# A nanobody against YjbR

A glutamate sits on a loop of YjbR, a protein from Paucidesulfovibrio, offering its negative charge to the nanobody studied here. All structures and outcomes that follow are computed, not measured.

Target: MADDFRTLLKEAYRSPDGWGRTYEELKVGGVFTLSVQASDTHSSTPEEILDDPFQYEAFEVTLSQDDAPFIDTPGKGAWDELKQRPWAEKFGRGYIAGVRVAEYLPVAEVQRVFDDLEAYAENKGK

Starting nanobody: QVQLVETGGGLVQPGGSLRLSCTASGFDVGKFSMTWYRQAPGKQRELVAVIYSGDDKTNYTDSVRGRFTISRDNTKNMVYLQMNSLKPEDTAVYYCNVLGFPSWGQGTQVTVSS

The two are predicted to dock like this:
């Protein structure tokens, strides 16, 4: 679905005591795994659990490359190319090497990342 | 309540092997991409291995590729890291986590020393 990423978000876990909620990971183009999260324990706007993902202004996003090597591997990972994209400045190493993390990423930027990664993956698959 | 408990660390000589275990409760490890991270004193945390949701593809940091194997047992809700041909530079605290998850367990210490 080349549409709004928020329509793809499905709840995978919600704490019975009302603390924390996780959406299922999104597979993008068969080569990327995107963790797009919003809850009271994630860097989202607002930092609350809301039932309707369209009520968020920003999400926490972790970007991983499924196939070897890790996305940020110098000279080998996709980040060497993707770091040129306008949205890339929003993604840092976060607290761990091997993935790219954006905190409080606005909805429009999340959509741009999603669409760009789909196009990138399709281009490489041809 | 989500909980991840890492076990299996210890002291081992170079060239030795260890198998780390991660016991998960409160969620189904089969629904997530699961990871092992490590952190040595004074160094940045680094992703070591991932086993991805859906198709169980695996990926590794270059320094451990061919020596470490991540796996999981969905019926026991456990994730494993088999570590072979251990080197002093593998000395670190190893953590199990969900890819993109904000919390960390206590980790398990691996020390590779003569």
């Amino acid at each position: 679905m080349a549409d709004d990423f928020r329509t793809l978000l499905k709840e995978a876990y919600r704490s019975p005591d009302g603390w924390g909620r996780t959406y299922e990971e999104l597979k993008v183009g068969g080569v990327f795994t995107l963790s797009v999260q919003a809850s009271d324990t994630h860097s989202s706007t607002p930092e609350e659990i809301l039932d309707d993902p369209f009520q968020y202004e920003a999400f926490e996003v972790t970007l991983s490359q499924d196939d070897a090597p890790f996305i940020d591997t110098p000279g080998k990972g996709a980040w060497d190319e993707l770091k040129q994209r306008p949205w890339a400045e929003k993604f840092g190493r976060g607290y761990i090497a091997g993935v790219r993390v954006a905190e409080y990423l606005p909805v429009a930027e999340v959509q741009r990342v999603f669409d760009d990664l789909e196009a990138y993956a399709e281009n490489k698959g041809k | 309540q989500v909980q991840l408990v890492e076990t299996g660390g210890g002291l081992v000589q170079p060239g030795g092997s260890l198998r780390l275990s991660c016991t998960a409760s409160g969620f189904d490890v089969g629904k997530f991409s699961m990871t092992w991270y490590r952190q040595a004193p004074g160094k940045q945390r680094e992703l070591v291995a991932v086993i991805y949701s859906g198709d169980d593809k695996t990926n590794y940091t270059d320094s451990v590729r061919g020596r470490f194997t991540i796996s999981r047992d969905n019926t026991k809700n456990m994730v494993y890291l088999q570590m072979n041909s251990l080197k002093p530079e593998d000395t670190a605290v190893y953590y199990c986590n969900v890819l993109g998850f904000p919390s960390w367990g206590q980790g398990t210490q691996v020390t590779v020393s003569s």

That glutamate is the target's Glu25. Numbering runs sequentially along each chain, with no antibody scheme. Every replacement is in the binder, and each design is built on and compared with the best design so far.

## CDR2 and the rim around Glu25

In CDR2, Tyr52 rests against target Thr33 and Asp66 and hydrogen-bonds to Ser64 and the Gln65 backbone. CDR1's Asp28 has no lasting contact. True or false: tyrosine 52 to glycine, with aspartate 28 to asparagine, weakens predicted binding?

Result: False; it barely shifts, and the starting design stays. Neither new residue holds the target, so the tyrosine's contacts appear dispensable here.

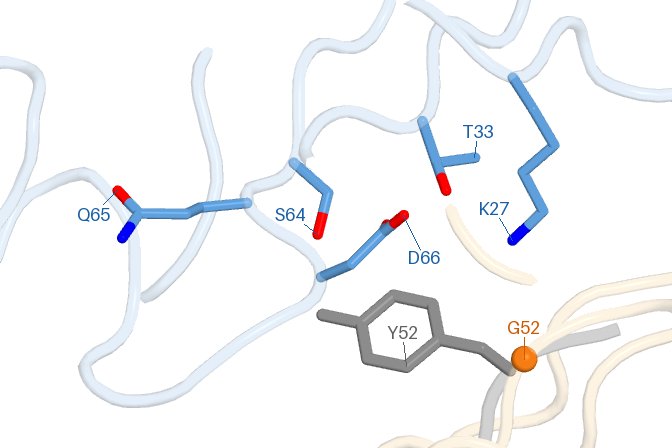
Tyrosine 52 to glycine near target Thr33, Ser64, Gln65 and Asp66, with the old side chain gray, the new orange and target residues blue. Throughout, dashed lines are the polar contacts of just the one model drawn; only those that persist from model to model count as bonds in the text.

Beside Tyr52, Ser53 hydrogen-bonds to target Glu25 and Lys27, while CDR3's Pro102 grazes target Thr41 and His42. How do tyrosine 52 to proline, serine 53 to glycine and proline 102 to serine affect the binder?

Result: It probably underperforms, and the model cannot place it reliably. Losing the serine's hydroxyl or reshaping the CDR2 backbone could be responsible.

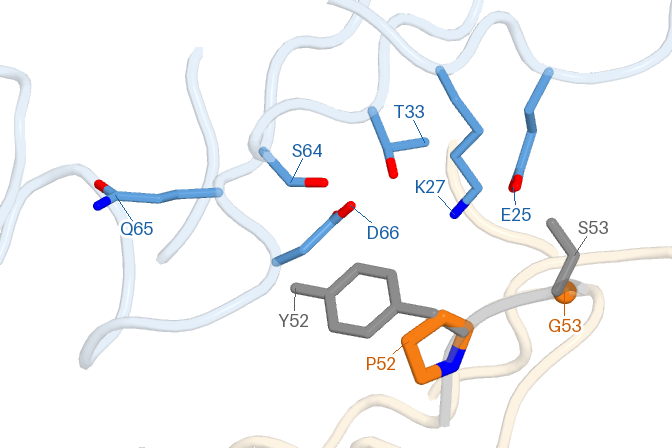
Tyrosine 52 to proline and serine 53 to glycine near target Glu25, Lys27 and Ser64.

CDR1's Ser33, like Ser53, hydrogen-bonds to target Glu25. CDR2's Asn59 bonds to the backbone of target Gln65 and Asp67. With serine 33 to threonine, serine 53 to leucine and asparagine 59 to histidine, is the modelled complex more or less stable?

Result: Less stable, with no dependable pose. Three polar positions change together, so none takes the blame alone.

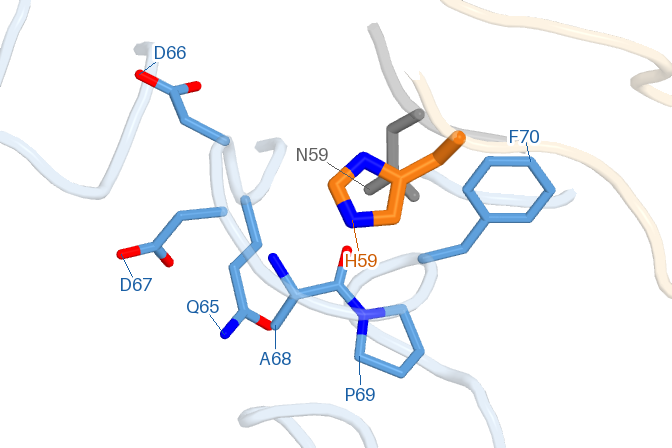
Asparagine 59 to histidine beside target residues Gln65 to Phe70.

Ser33 faces target Glu25, and CDR3's Phe101 leans on target Thr22. How does a design with serine 33 to lysine and phenylalanine 101 to arginine fare?

Result: Much worse in the prediction, with its placement uncertain. Lysine complements glutamate in charge, but may be too long for a spot where even the binder's backbone bonds to Glu25.

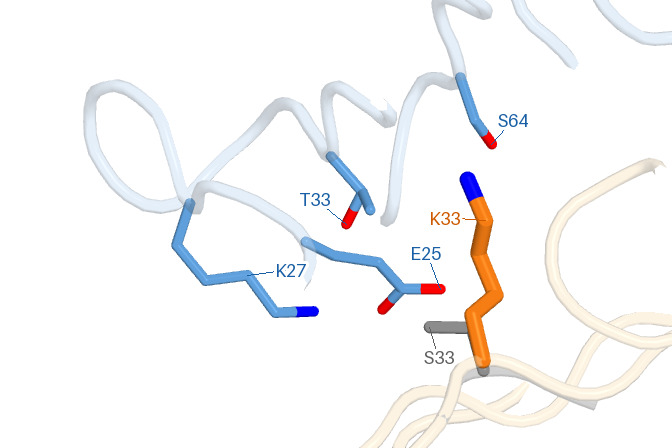
Serine 33 to lysine, laid onto the earlier pose, near target Glu25 and Lys27.

In CDR2, Lys57 forms a salt bridge with target Asp67, and Thr58 brushes Asp66. Do lysine 57 to histidine, threonine 58 to histidine and, at target Glu25, serine 33 to histidine give a stronger or weaker predicted binder?

Result: A far weaker one, without a reliable pose. Mostly neutral histidine is a poor substitute in a salt bridge, and its ring may crowd Glu25.

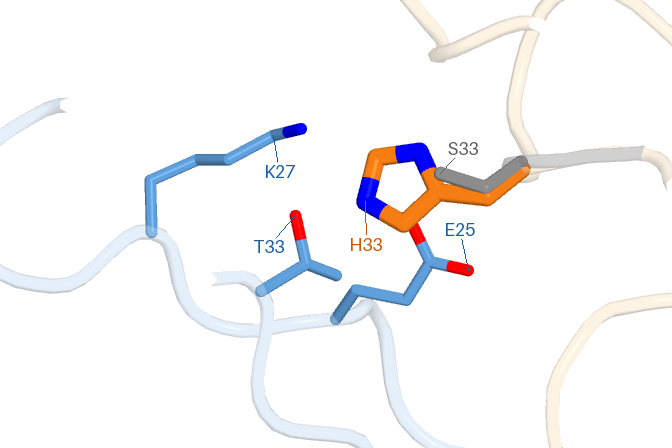
Serine 33 to histidine, laid onto the earlier pose, near target Glu25 and Thr33.

## CDR1 and the flanks of CDR2

CDR1's Lys31 has no stable partner, and Thr58 only skims target Asp66. True or false: lysine 31 to isoleucine, with threonine 58 to valine, weakens predicted binding?

Result: False; it strengthens, and both replacements carry forward. Ile31 lightly meets target Ala12, a suitably nonpolar neighbor, while Val58 has no steady contact. So little contact hardly explains the gain.

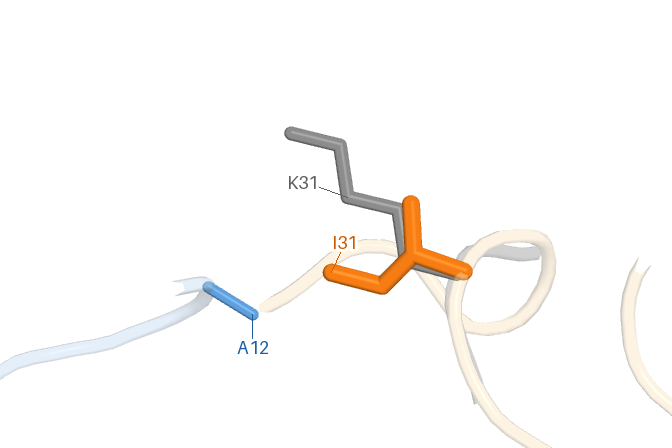
Lysine 31 to isoleucine beside target Ala12.

Asn59 now bonds to the backbone of target Asp66 and Asp67 and lies against Ala68 and Phe70. CDR1's Gly26 grazes target Tyr13. How do glycine 26 to alanine and asparagine 59 to aspartate affect the binder?

Result: It probably underperforms by a wide margin, and no clear pose emerges. Aspartate lacks asparagine's hydrogen-bond donor and brings negative charge to an acidic loop, a plausible cause.

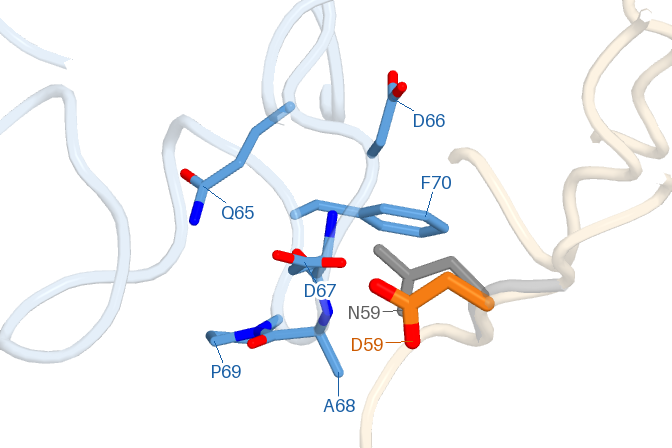
Asparagine 59 to aspartate, laid onto the earlier pose, near target Asp66, Asp67 and Phe70.

CDR1's Phe32 covers target Ala12 and Thr22, next to Ser33 on target Glu25. With phenylalanine 32 to glutamate and serine 33 to lysine, is the modelled complex more or less stable?

Result: Far less stable, and its geometry is uncertain. Charges replace both a nonpolar contact and a compact hydrogen bonder, and either could hurt.

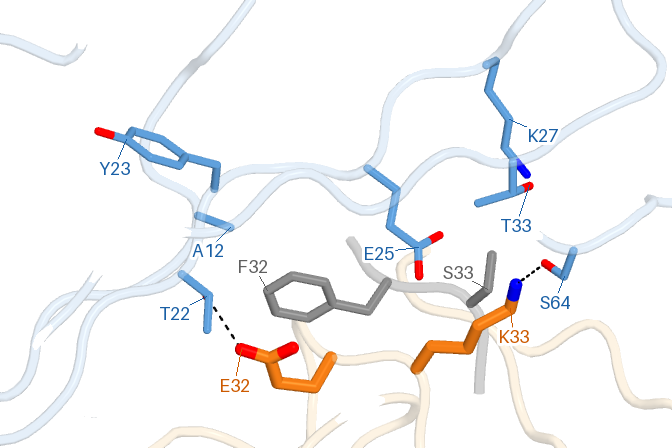
Phenylalanine 32 to glutamate and serine 33 to lysine near target Ala12, Thr22 and Glu25.

CDR1's Phe27 lightly touches target Tyr13, and Ser53 bonds to target Glu25 and Lys27. How does a design with phenylalanine 27 to methionine and serine 53 to aspartate fare?

Result: Much worse in the prediction, with no trustworthy pose. Repulsion from Glu25 may outweigh any attraction between the aspartate and Lys27.

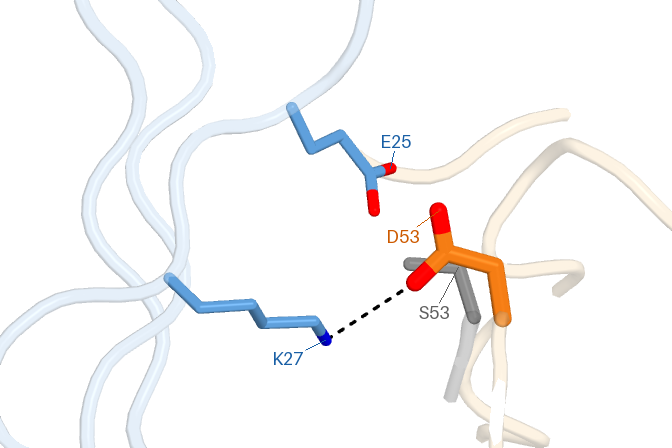
Serine 53 to aspartate near target Glu25 and Lys27.

## The central strands and CDR3

Tyr52 still reaches target Thr33 and Ser64 through Asp66, and Phe101 rests on target Thr22. Do tyrosine 52 to isoleucine and phenylalanine 101 to proline give a stronger or weaker predicted binder?

Result: A stronger one, and both carry forward. Ile52 keeps only the packing against Asp66, and Pro101 skims target His42 and Glu60. The contacts do not explain the gain, though proline may steady CDR3.

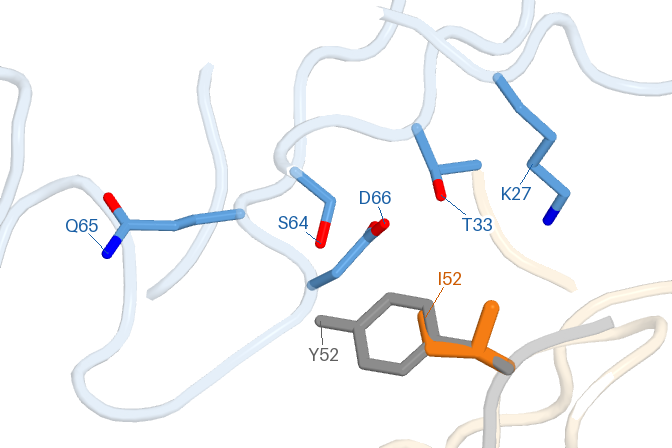
Tyrosine 52 to isoleucine near target Thr33, Ser64 and Asp66.

Ser33 holds target Glu25, Ile52 meets Asp66, and CDR3's Gly100 grazes target Ser35, Glu60 and Thr62. True or false: serine 33 to threonine, isoleucine 52 to lysine and glycine 100 to asparagine weaken predicted binding?

Result: True, and greatly; the pose is unresolved. Positions 33 and 100 may both lack room for extra atoms.

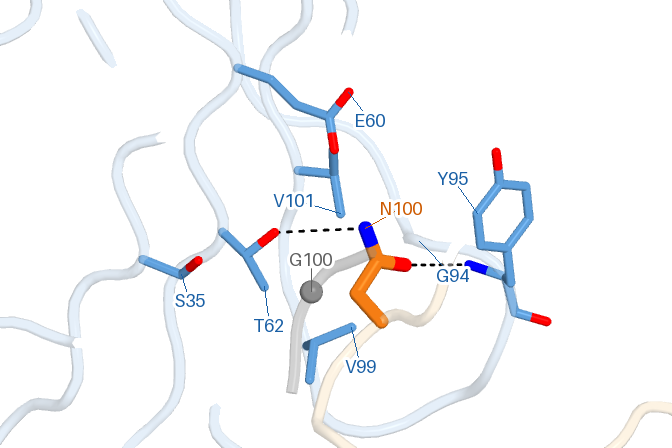
Glycine 100 to asparagine near target Ser35, Glu60 and Thr62.

Asp28 remains without a partner, Phe32 lies on target Ala12 and Thr22, and Ile52 on Asp66. How do aspartate 28 to threonine, phenylalanine 32 to isoleucine and isoleucine 52 to tyrosine affect the binder?

Result: It probably outperforms the best design so far by a wide margin, and all three carry forward. Ile32 fits against target Thr22 and Glu25, Tyr52 regains its original contacts, and Thr28 has no steady partner. A snugger CDR1 may help, but no replacement is isolated.

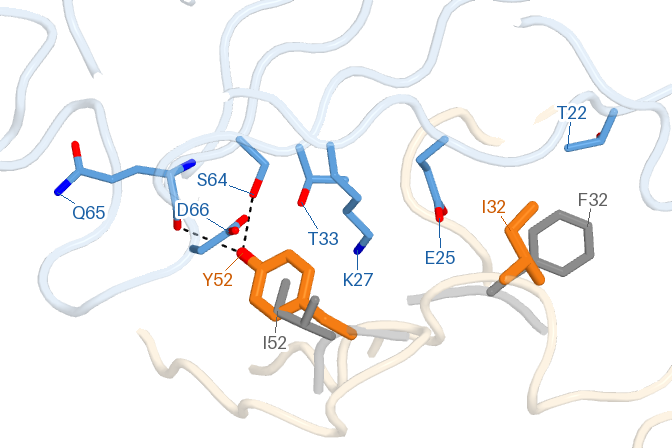
Phenylalanine 32 to isoleucine and isoleucine 52 to tyrosine near target Thr22, Glu25, Ser64 and Asp66.

CDR3's Leu99 nestles against target Glu25, Thr33 and Ser64, and Ser33 bonds to the same glutamate. With serine 33 to isoleucine and leucine 99 to tryptophan, is the modelled complex more or less stable?

Result: Far less stable, with no convincing pose. Isoleucine removes the hydroxyl, and tryptophan probably overfills the leucine's space.

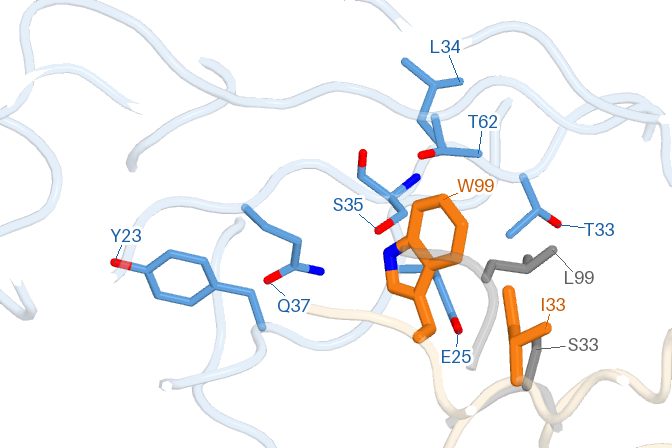
Serine 33 to isoleucine and leucine 99 to tryptophan, laid onto the earlier pose, near target Glu25 and Thr33.

## Trp19, Phe70 and their surroundings

CDR2's Val50 contacts target Phe70, and Pro102 now lies against target Trp19. How does a design with valine 50 to leucine and proline 102 to asparagine fare?

Result: Much worse in the prediction. Leu50 leaves Phe70 and only brushes target Ser64. Asn102 keeps Trp19 and hydrogen-bonds to its backbone and to target Thr41 and His42, which apparently cannot offset losing the valine's fit or the proline's rigidity.

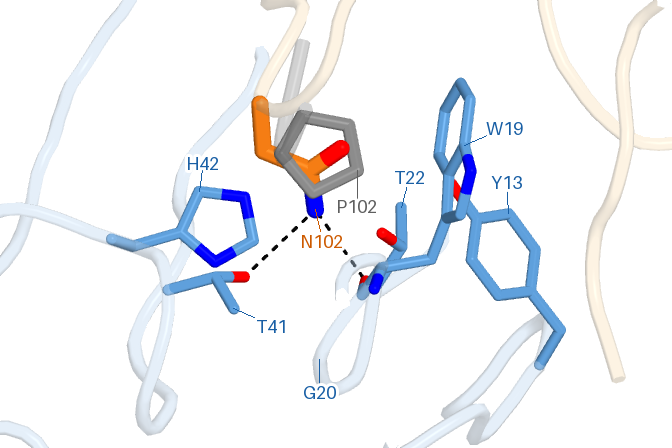
Proline 102 to asparagine near target Trp19, Thr41 and His42.

Asn59 bonds along the target backbone from Gln65 to Ala68, while Pro102 rests on target Trp19. Do asparagine 59 to threonine and proline 102 to arginine give a stronger or weaker predicted binder?

Result: A weaker one. Arg102 gains a salt bridge with target Glu60, but Thr59 keeps only the Asp67 hydrogen bond. Its shorter side chain probably cannot span the loop.

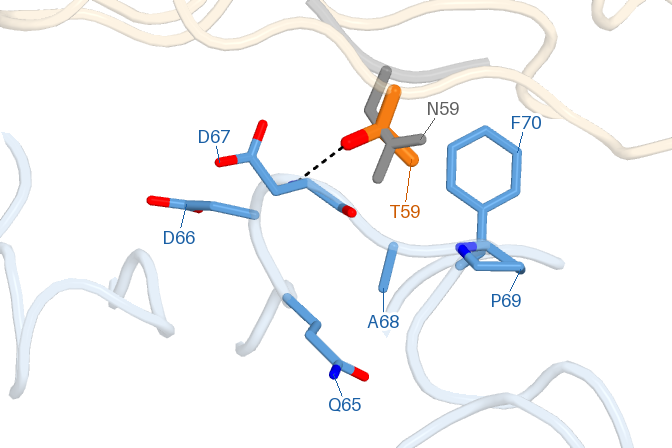
Asparagine 59 to threonine beside target Asp67, Pro69 and Phe70.

Ile31 sits on target Ala12, Pro101 skims His42 and Glu60, and Pro102 meets Trp19. True or false: isoleucine 31 to lysine, proline 101 to glycine and proline 102 to aspartate weaken predicted binding?

Result: True, by a lot. Lys31 gains a salt bridge with target Glu24, but Gly101 and Asp102 merely graze target Ile96, and the binder's Val2 loses target Ser15 and Trp19. Without its prolines, CDR3 may lose its shape.

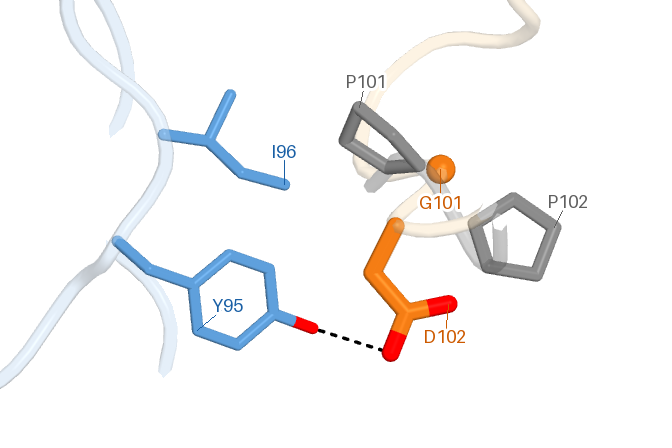
Proline 101 to glycine and proline 102 to aspartate near target Tyr95 and Ile96, with the old binder laid onto the new pose.

Ile32 touches target Thr22 and Glu25, and Pro102 target Trp19. How do isoleucine 32 to leucine and proline 102 to alanine affect the binder?

Result: It probably underperforms. Leu32 keeps Thr22 but trades Glu25 for target Ala12 and Tyr13, while Ala102 loses Trp19. Either change in nonpolar fit could explain the drop.

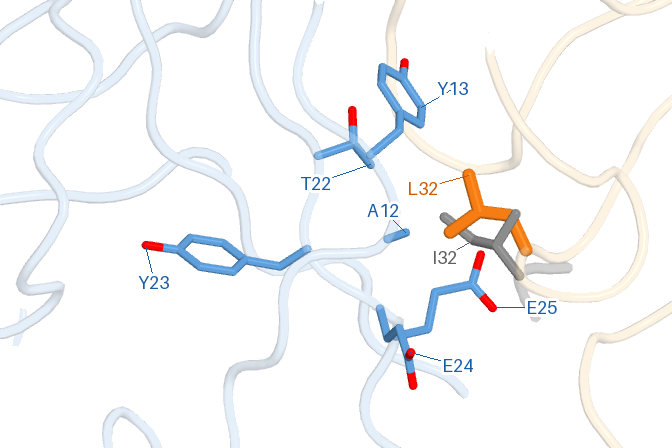
Isoleucine 32 to leucine near target Ala12, Tyr13, Thr22 and Glu25.

## The whole interface

The overall best design carries Thr28, Ile31, Ile32, Val58 and Pro101, with Tyr52 restored. It is predicted to bind far better than the start, with a confidently modelled interface.

Final nanobody: QVQLVETGGGLVQPGGSLRLSCTASGFTVGIISMTWYRQAPGKQRELVAVIYSGDDKVNYTDSVRGRFTISRDNTKNMVYLQMNSLKPEDTAVYYCNVLGPPSWGQGTQVTVSS

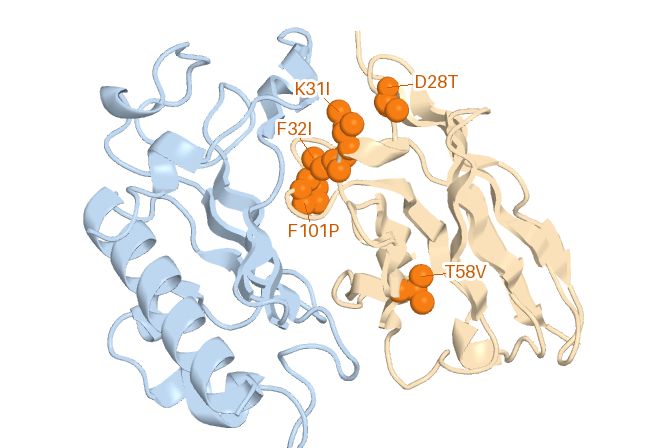
The final complex, target pale blue and binder pale orange, with side chains that differ from the start as orange spheres.

What does this target want? The predictions favor small hydroxyl side chains, Ser33 and Ser53, at target Glu25, and the neutral amide of Asn59 along the acidic Asp66–Asp67 loop, with Lys57 supplying a countercharge. They favor nonpolar Ile31 and Ile32 at target Ala12 and Thr22, Val50 at Phe70, and a compact CDR3 of Leu99, Gly100, Pro101 and Pro102 that reaches Trp19. Position 52 is more tolerant, though the best design has tyrosine. The binder's framework Tyr37, Leu47 and Trp104, never varied, hold the target's Ile96–Gly98 loop.

Since replacements always come in groups, these preferences are inferences. The predictions argue against bulk at binder positions 33 and 99, acids at 53 and 59, and giving up Pro102, even for a new hydrogen bond or salt bridge.